The target was a DUF1874 domain-containing protein. Its binding site consisted of an exposed β-strand and the loops beside it, and the binder was an 89-residue minibinder.

Target sequence: MLYVLNSLIVPVDFQNKQGYIVSLWKIDLETARKIVREMPFTSAVGHEATAKVLSELLGVEISFNRITVKMKEGDAGLHFVLRTRLPEGKVLSEEELRQLDFDLVLSRVS

Starting binder sequence: SAWRREFLRRNREYGRRQGVLVIPVNVDEEDDEPPNPAFVILFARGASDEEARRVARRAARMGGRRRLSAEEEDAFVEEVVRQVRRLRQ

This is the structural model for those sequences.
Amino acid sequence: MLYVLNSLIVPVDFQNKQGYIVSLWKIDLETARKIVREMPFTSAVGHEATAKVLSELLGVEISFNRITVKMKEGDAGLHFVLRTRLPEGKVLSEEELRQLDFDLVLSRVS
Amino acid sequence: SAWRREFLRRNREYGRRQGVLVIPVNVDEEDDEPPNPAFVILFARGASDEEARRVARRAARMGGRRRLSAEEEDAFVEEVVRQVRRLRQ
Repeated sequence: MLYVLNSLIVPVDFQNKQGYIVSLWKIDLETARKIVREMPFTSAVGHEATAKVLSELLGVEISFNRITVKMKEGDAGLHFVLRTRLPEGKVLSEEELRQLDFDLVLSRVS
Repeated sequence: SAWRREFLRRNREYGRRQGVLVIPVNVDEEDDEPPNPAFVILFARGASDEEARRVARRAARMGGRRRLSAEEEDAFVEEVVRQVRRLRQ
């Protein structure tokens, strides 16, 4: 499964295994757009403004969806990561989000 | 690489808050070639010594462009086991 996430943490399922290897690639926007256009994915973006900004950036609908993700071996994540650290619990408006630098990171669990 | 170091530092910070051990494997390698990922190992508190050894050895053999010697690999594996033991305590 491919998940779209707005968190730095790779939320792996520790129920059956207690150790995982995660590969991480910094990717550009064009690559991210190709991935979400060509592959099925589940949104796990828990902030409405972030989901709207990501939809604009990626050119497909990224839904607001507050779910608990438990990634297993073979799963991947597309992570939207702000370069600016925010206070815990801080939620930004769409306007504020558009002004901040970000990275797009692909993860894979093995 | 600077992006790898910053990204992994932030993952370790968040991992600590969730009781997850995050061990970087190839933070200092160059990342100027597209297919070259950063590797991290994630362990939950309940990981056994045996699981830690198995996962660490696999990571050492997957990671980076430089192959470790057998001695370097063994040292890495034992360091991972020590960190996993500390996490359990």

In the starting design, the binder's second strand paired with the target backbone from Gln18 to Leu24. Its first helix lay across target Leu8 and Ile9, and its second helix covered target Ile21. All structures and binding effects described here were predicted by computation, and none was measured. Each candidate was compared with the parent, meaning the best design up to that point.

## Candidate 1: position 3

Changing Trp3 to Asp in the binder's first helix was predicted to be neutral. The indole had rested against target Trp25 and Lys26, whereas aspartate made no lasting contact. Among other shifts, binder Arg10 left target Leu8 and formed a salt bridge with target Asp103, which may have offset the loss. The change was not kept.

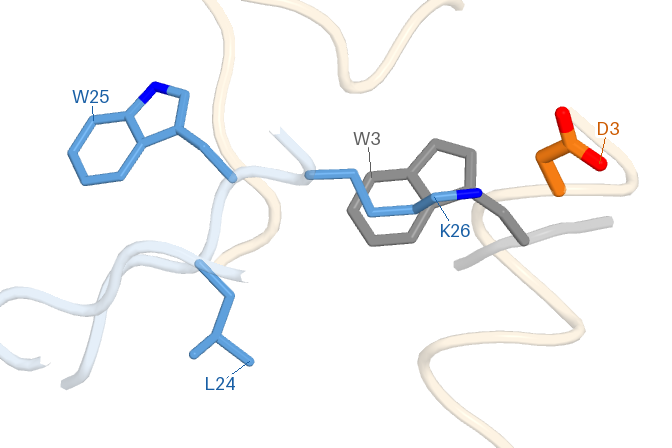
Binder Trp3 to Asp near target Leu24, Trp25 and Lys26, with the old side chain gray, the new one orange and target residues blue. In every panel, a dashed line is a polar contact in that particular model; the description keeps to bonds found in a majority of the models.

## Candidate 2: position 38

Ala38 to Pro, in the binder's second strand, left computed binding about level and was set aside. The backbone hydrogen bond to target Leu24 survived, and the ring added contact with that residue. Proline has no amide hydrogen, so the bond presumably relied on its carbonyl.

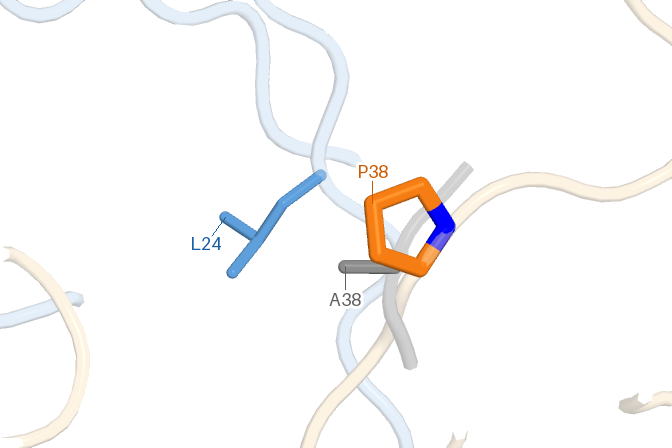
Binder Ala38 to Pro beside target Leu24.

## Candidate 3: position 43

Further along that strand, Phe43 to Tyr made no appreciable difference to the modelled interaction. Both rings lay against target Gly19, and the added hydroxyl found no hydrogen-bond partner on the target. The parent kept phenylalanine.

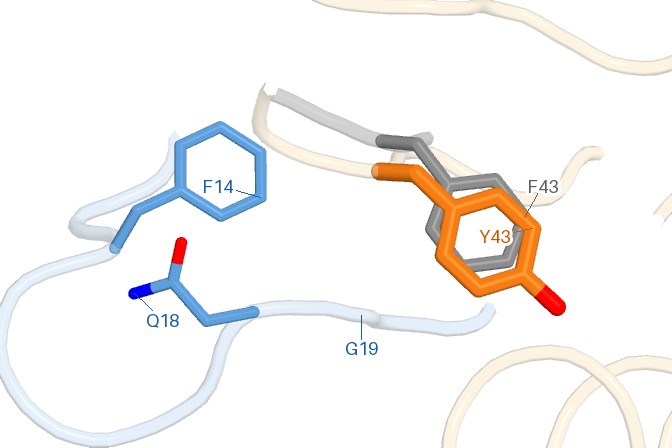
Binder Phe43 to Tyr with target Phe14, Gln18 and Gly19.

## Candidate 4: position 39

Computed binding went up with Phe39 to His, also in the binder's second strand. Phenylalanine had simply leaned on target Ser23, while histidine formed a hydrogen bond with it. An imidazole can donate or accept such a bond, which probably made it a better match for a small polar neighbour. This candidate became the parent.

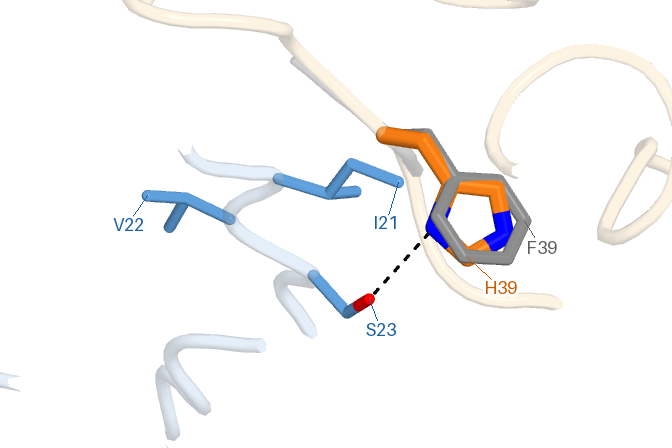
Binder Phe39 to His alongside target Ile21, Val22 and Ser23.

## Candidate 5: position 43

The binder change Phe43 to Met was predicted to be neutral and was not retained. Methionine preserved the contact with target Gly19, although binder Leu42 lost touch with target Phe14. Together with the tyrosine result, this suggested that covering the glycine did not require an aromatic ring.

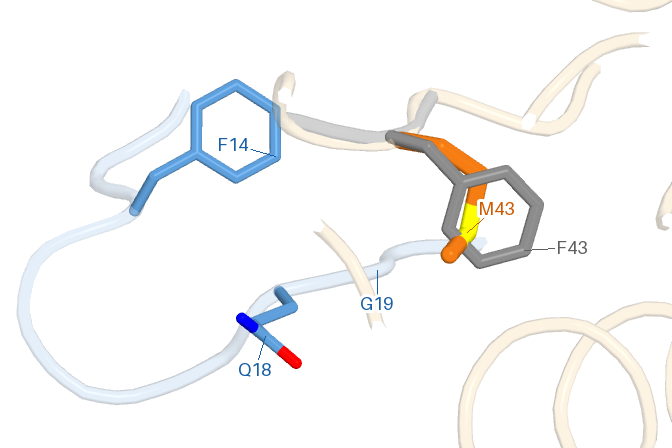
Binder Phe43 to Met near target Phe14, Gln18 and Gly19.

## Candidate 6: position 6

With Glu6 to Gln in the binder's first helix, computed binding held steady. Removing the charge broke a salt bridge to target Arg85 and left glutamine without a stable partner. Binder Glu13 formed its own bridge to that arginine, possibly compensating, while binder Arg10 also came close to it. The parent was unchanged.

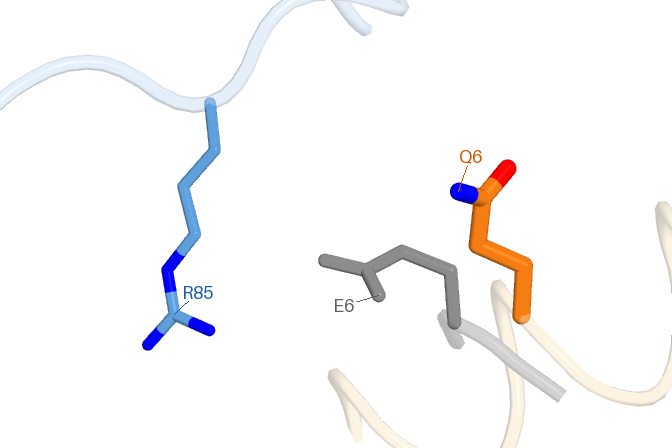
Binder Glu6 to Gln and target Arg85.

## Candidate 7: position 38

Ala38 to Val in the binder's pairing strand was predicted to be neutral, so alanine stayed. The backbone bond to target Leu24 persisted, though binder Trp3 lost contact with target Trp25. Alanine, proline and valine all fared alike, implying that this position contributed mainly through its backbone.

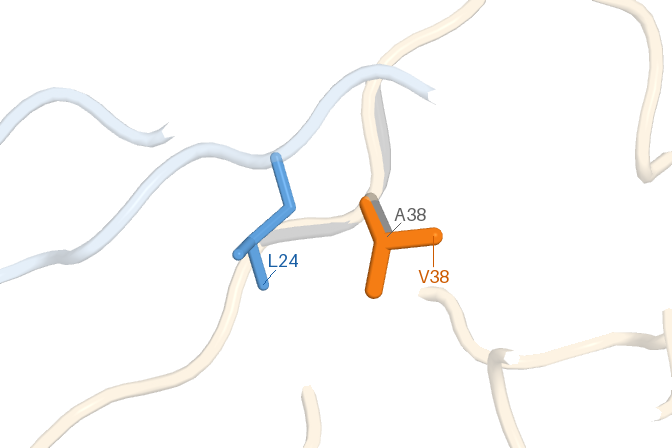
Binder Ala38 to Val next to target Leu24.

## Candidate 8: position 55

In the binder's second helix, Val55 to Asn left the modelled interaction about as strong as before. Valine had sat against target Gly19 and Ile21, whereas the polar asparagine only grazed that stretch. The reduced contact had no evident cost, suggesting a minor role for this side chain. The change was not adopted.

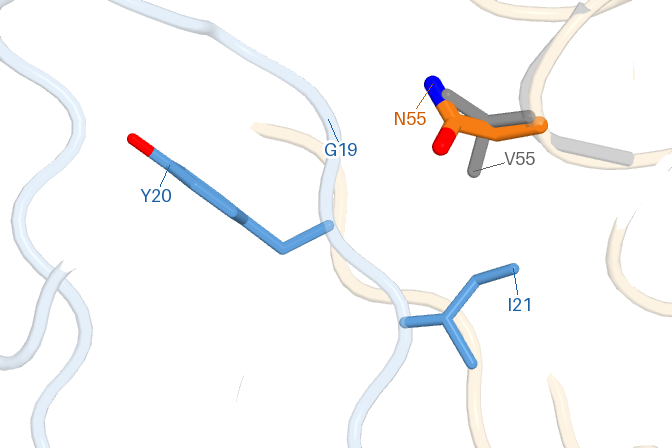
Binder Val55 to Asn facing target Gly19, Tyr20 and Ile21.

## Candidate 9: position 9

Computed binding was essentially unaffected by Arg9 to Tyr in the binder's first helix. Tyrosine maintained contact with target Arg85 without placing a positive charge beside it. However, binder Arg10 moved near the same arginine, perhaps exchanging one repulsion for another. The parent retained Arg9.

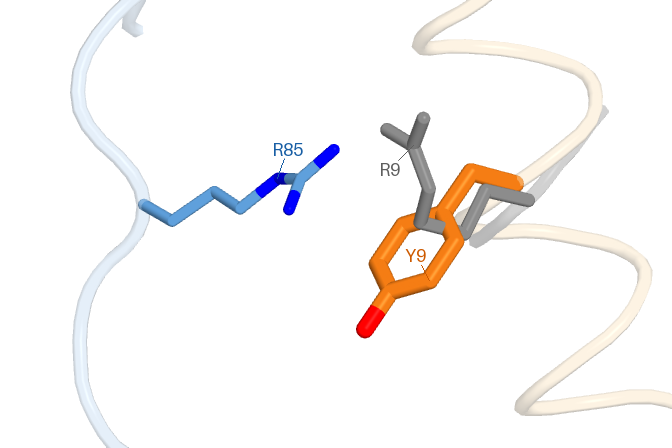
Binder Arg9 to Tyr beside target Arg85.

## Candidate 10: position 44

Ala44 to Pro, late in the binder's second strand, was predicted to be neutral and was dropped. Proline, which cannot donate a backbone hydrogen bond, lost the one to target Gln18, and binder Ala47 and Glu51 also lost interactions with that residue. The ring still touched target Phe14 and Gln18 and newly reached Lys17, which may have balanced these losses.

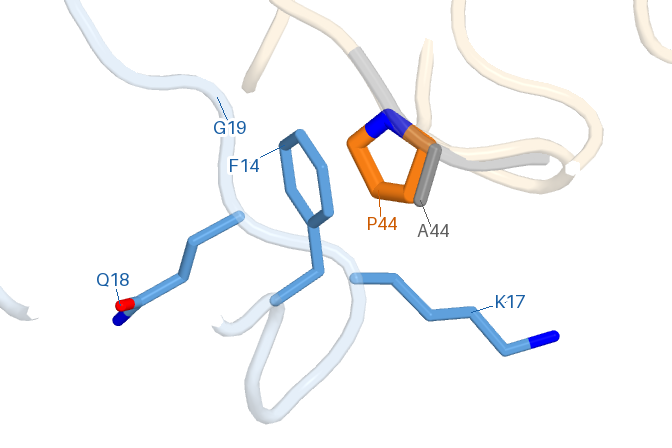
Binder Ala44 to Pro among target Phe14, Lys17, Gln18 and Gly19.

## Candidate 11: position 46

The modelled interaction got weaker with Gly46 to Tyr, in the loop after the binder's second strand. Glycine had scarcely reached target Gln18, while tyrosine lay against it and hydrogen-bonded to the backbone of target Phe14. Despite these and other gains, binder Phe7, Leu42 and Ala44 lost their packing against target Val10, Phe14 and Gln18, respectively. Fitting a bulky residue into the loop may have unsettled the surrounding interface, and glycine was kept.

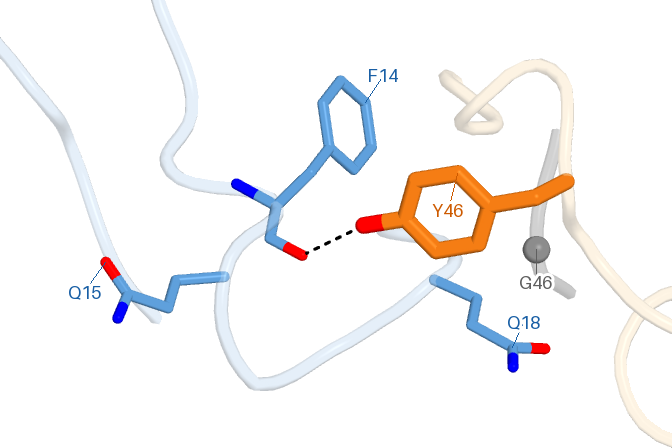
Binder Gly46 to Tyr with target Phe14, Gln15 and Gln18.

## Candidate 12: position 10

Arg10 to Gln in the binder's first helix was predicted to be beneficial. Both side chains touched target Leu8, so the contacts alone did not explain the gain. The arginine had approached target Arg85 in several earlier candidates, and an uncharged residue may have eased repulsion there. The new parent carried Gln10 along with His39.

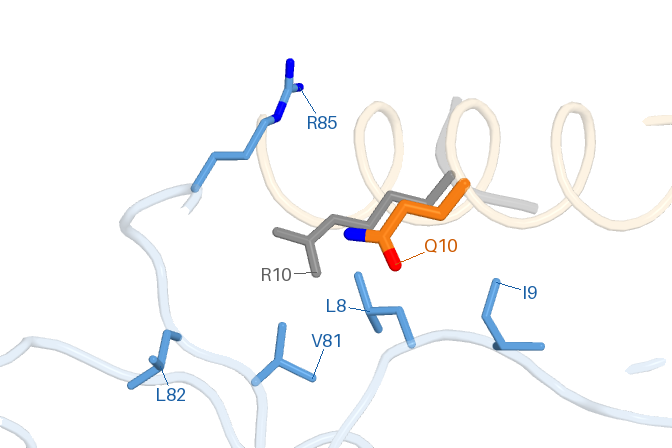
Binder Arg10 to Gln near target Leu8, Ile9 and Arg85.

## Candidate 13: position 30

Shortening a binder loop side chain, Glu30 to Asp, left computed binding much the same. Neither residue made sustained contact with the target, and the charge was conserved, consistent with the lack of effect. The change was not carried forward.

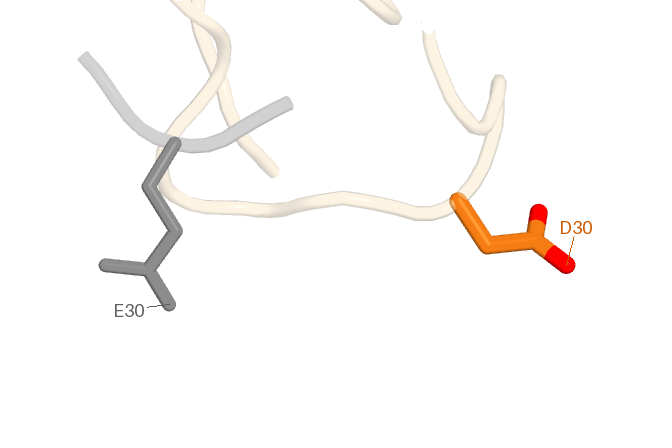
Binder Glu30 to Asp, with the old binder overlaid on the new pose and no target residue close enough to be drawn.

## Candidate 14: position 11

Asn11 to Trp in the binder's first helix was predicted to be deleterious and was rejected. The asparagine amide had hydrogen-bonded to the backbone of target Leu8 and Val10. Tryptophan kept contact with target Ile9 and reached Val22 but made neither bond, and binder Glu6 and Phe7 lost contacts with the same target loop. Added hydrophobic surface apparently could not replace a small polar group fitted to exposed backbone.

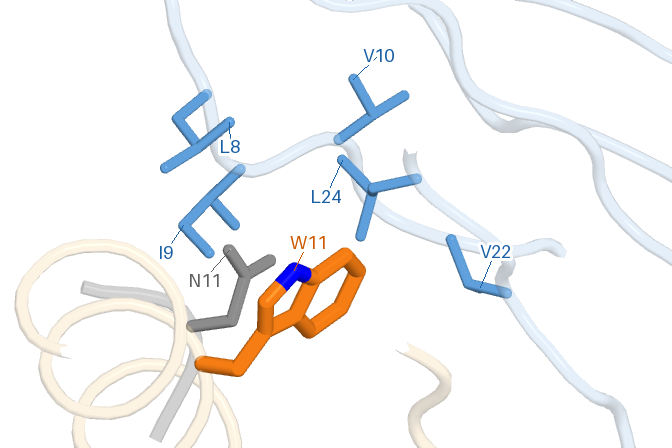
Binder Asn11 to Trp with target Leu8, Ile9, Val10 and Val22.

## Candidate 15: position 51

Computed binding went down with Glu51 to Asn in the binder's second helix. Glutamate had formed hydrogen bonds to the backbone of target Gln18 and Gly19, which the shorter, uncharged asparagine hardly reached. Binder Val55 also came away from target Gly19, and binder Arg58 approached the like-charged target Lys17. Glutamate's length and charge probably helped anchor this region, and it remained in the parent.

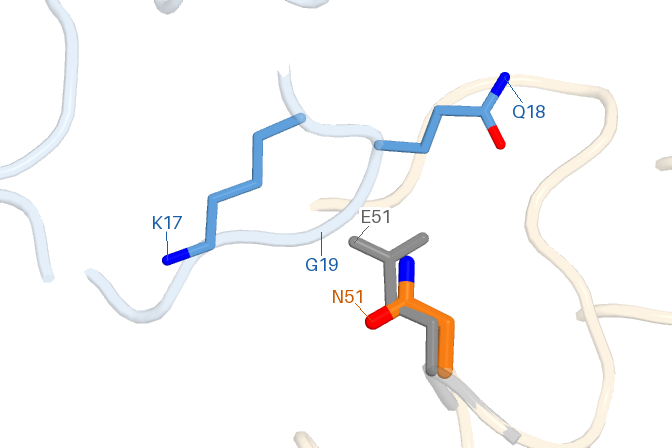
Binder Glu51 to Asn opposite target Lys17, Gln18 and Gly19.

## Candidate 16: position 3

Trp3 to Arg in the binder weakened the modelled interaction and was discarded. In this parent, tryptophan lay against target Leu24, Lys26 and Val105. Arginine retained only the lysine contact, bringing two positive charges together, and binder Glu6, Leu42 and Arg58 lost contacts elsewhere. Because aspartate had been tolerated here, albeit in an earlier parent, repulsion was a likelier cause than loss of the ring alone.

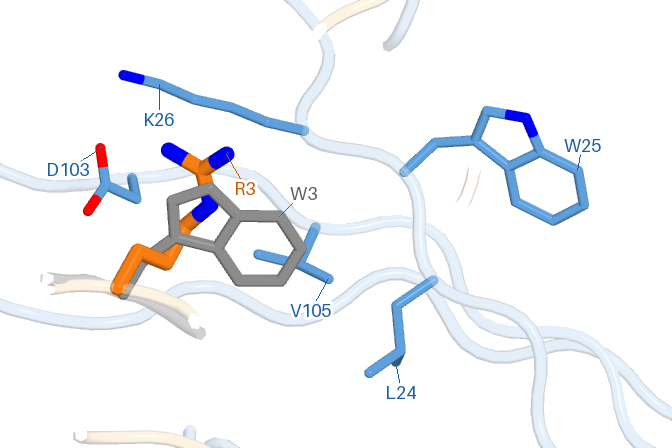
Binder Trp3 to Arg among target Leu24, Lys26, Asp103 and Val105.

## Candidate 17: position 37

Pro37 to Ile, in the loop leading into the binder's second strand, was predicted to be neutral. Either nonpolar side chain could rest on target Trp25. Binder Asn36 gained a backbone hydrogen bond with target Lys26 while binder Gln10 lost contact with target Leu8, possibly an even trade. Proline was retained.

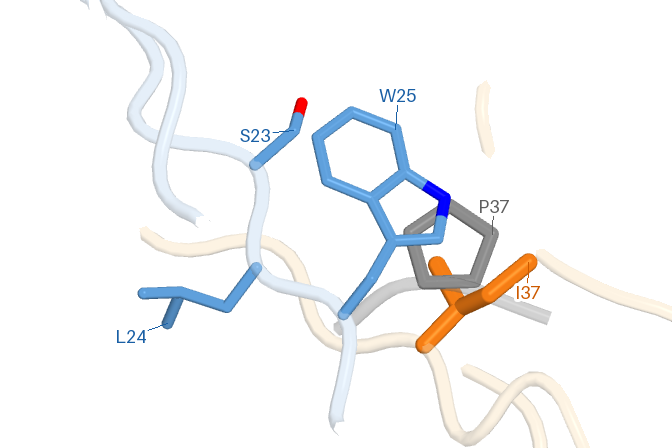
Binder Pro37 to Ile beside target Ser23, Leu24 and Trp25.

## Candidate 18: position 4

The modelled interaction got stronger with Arg4 to Tyr in the binder's first helix. Arginine had made no consistent target contact, and tyrosine merely brushed target Leu24. The gains appeared elsewhere along the helix: binder Trp3 reached target Asp103, binder Gln10 hydrogen-bonded to the backbone of target Leu8, and binder Tyr14 met target Pro11. The benefit was therefore probably indirect, perhaps from better seating of the helix, and the change was kept.

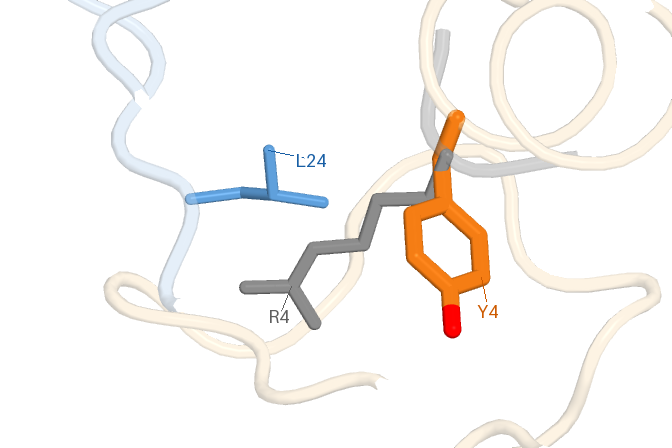
Binder Arg4 to Tyr near target Leu24.

## The final design

Candidate 18 was the best design overall, combining Phe39 to His, Arg10 to Gln and Arg4 to Tyr. Its computed binding was far better than that of the starting design, and its interface was predicted with confidence.

Final binder sequence: SAWYREFLRQNREYGRRQGVLVIPVNVDEEDDEPPNPAHVILFARGASDEEARRVARRAARMGGRRRLSAEEEDAFVEEVVRQVRRLRQ

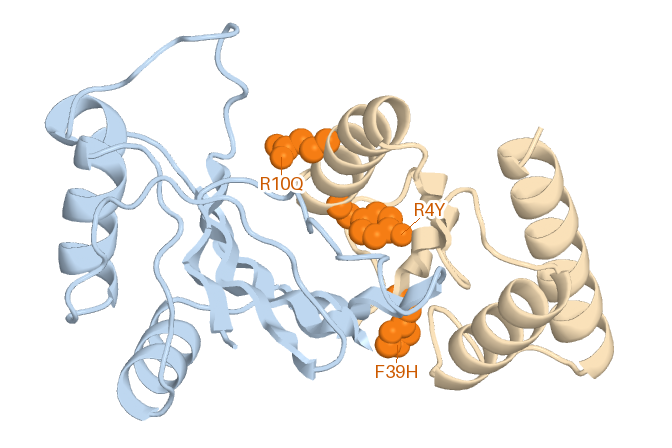
The final complex, with the target pale blue, the binder pale orange and side chains that differ from the start shown as orange spheres.

## What the predictions favored

The predictions favored a binder strand that paired with the target backbone through positions 38, 40, 42 and 44, with hydrophobic Leu42 against target Val12, Phe14 and Val22. Binder position 39 did better with a hydrogen-bonding side chain for target Ser23. On either side of the strand, the models preferred polar groups that reached exposed target backbone: a compact asparagine at binder position 11 and a longer, acidic glutamate at 51.

On the binder's first helix, the favored design used Trp3, Phe7 and Tyr14 to cover largely nonpolar target surface, with tyrosine at position 4 and uncharged glutamine at 10 in place of arginines. Binder positions 6, 9, 30, 37, 38, 43, 44 and 55 tolerated the changes tried without predicted gain. The predictions argued against a positive charge at binder position 3 beside target Lys26, a bulky aromatic at binder position 11 or in place of the loop residue Gly46, and a shorter, neutral side chain at binder position 51.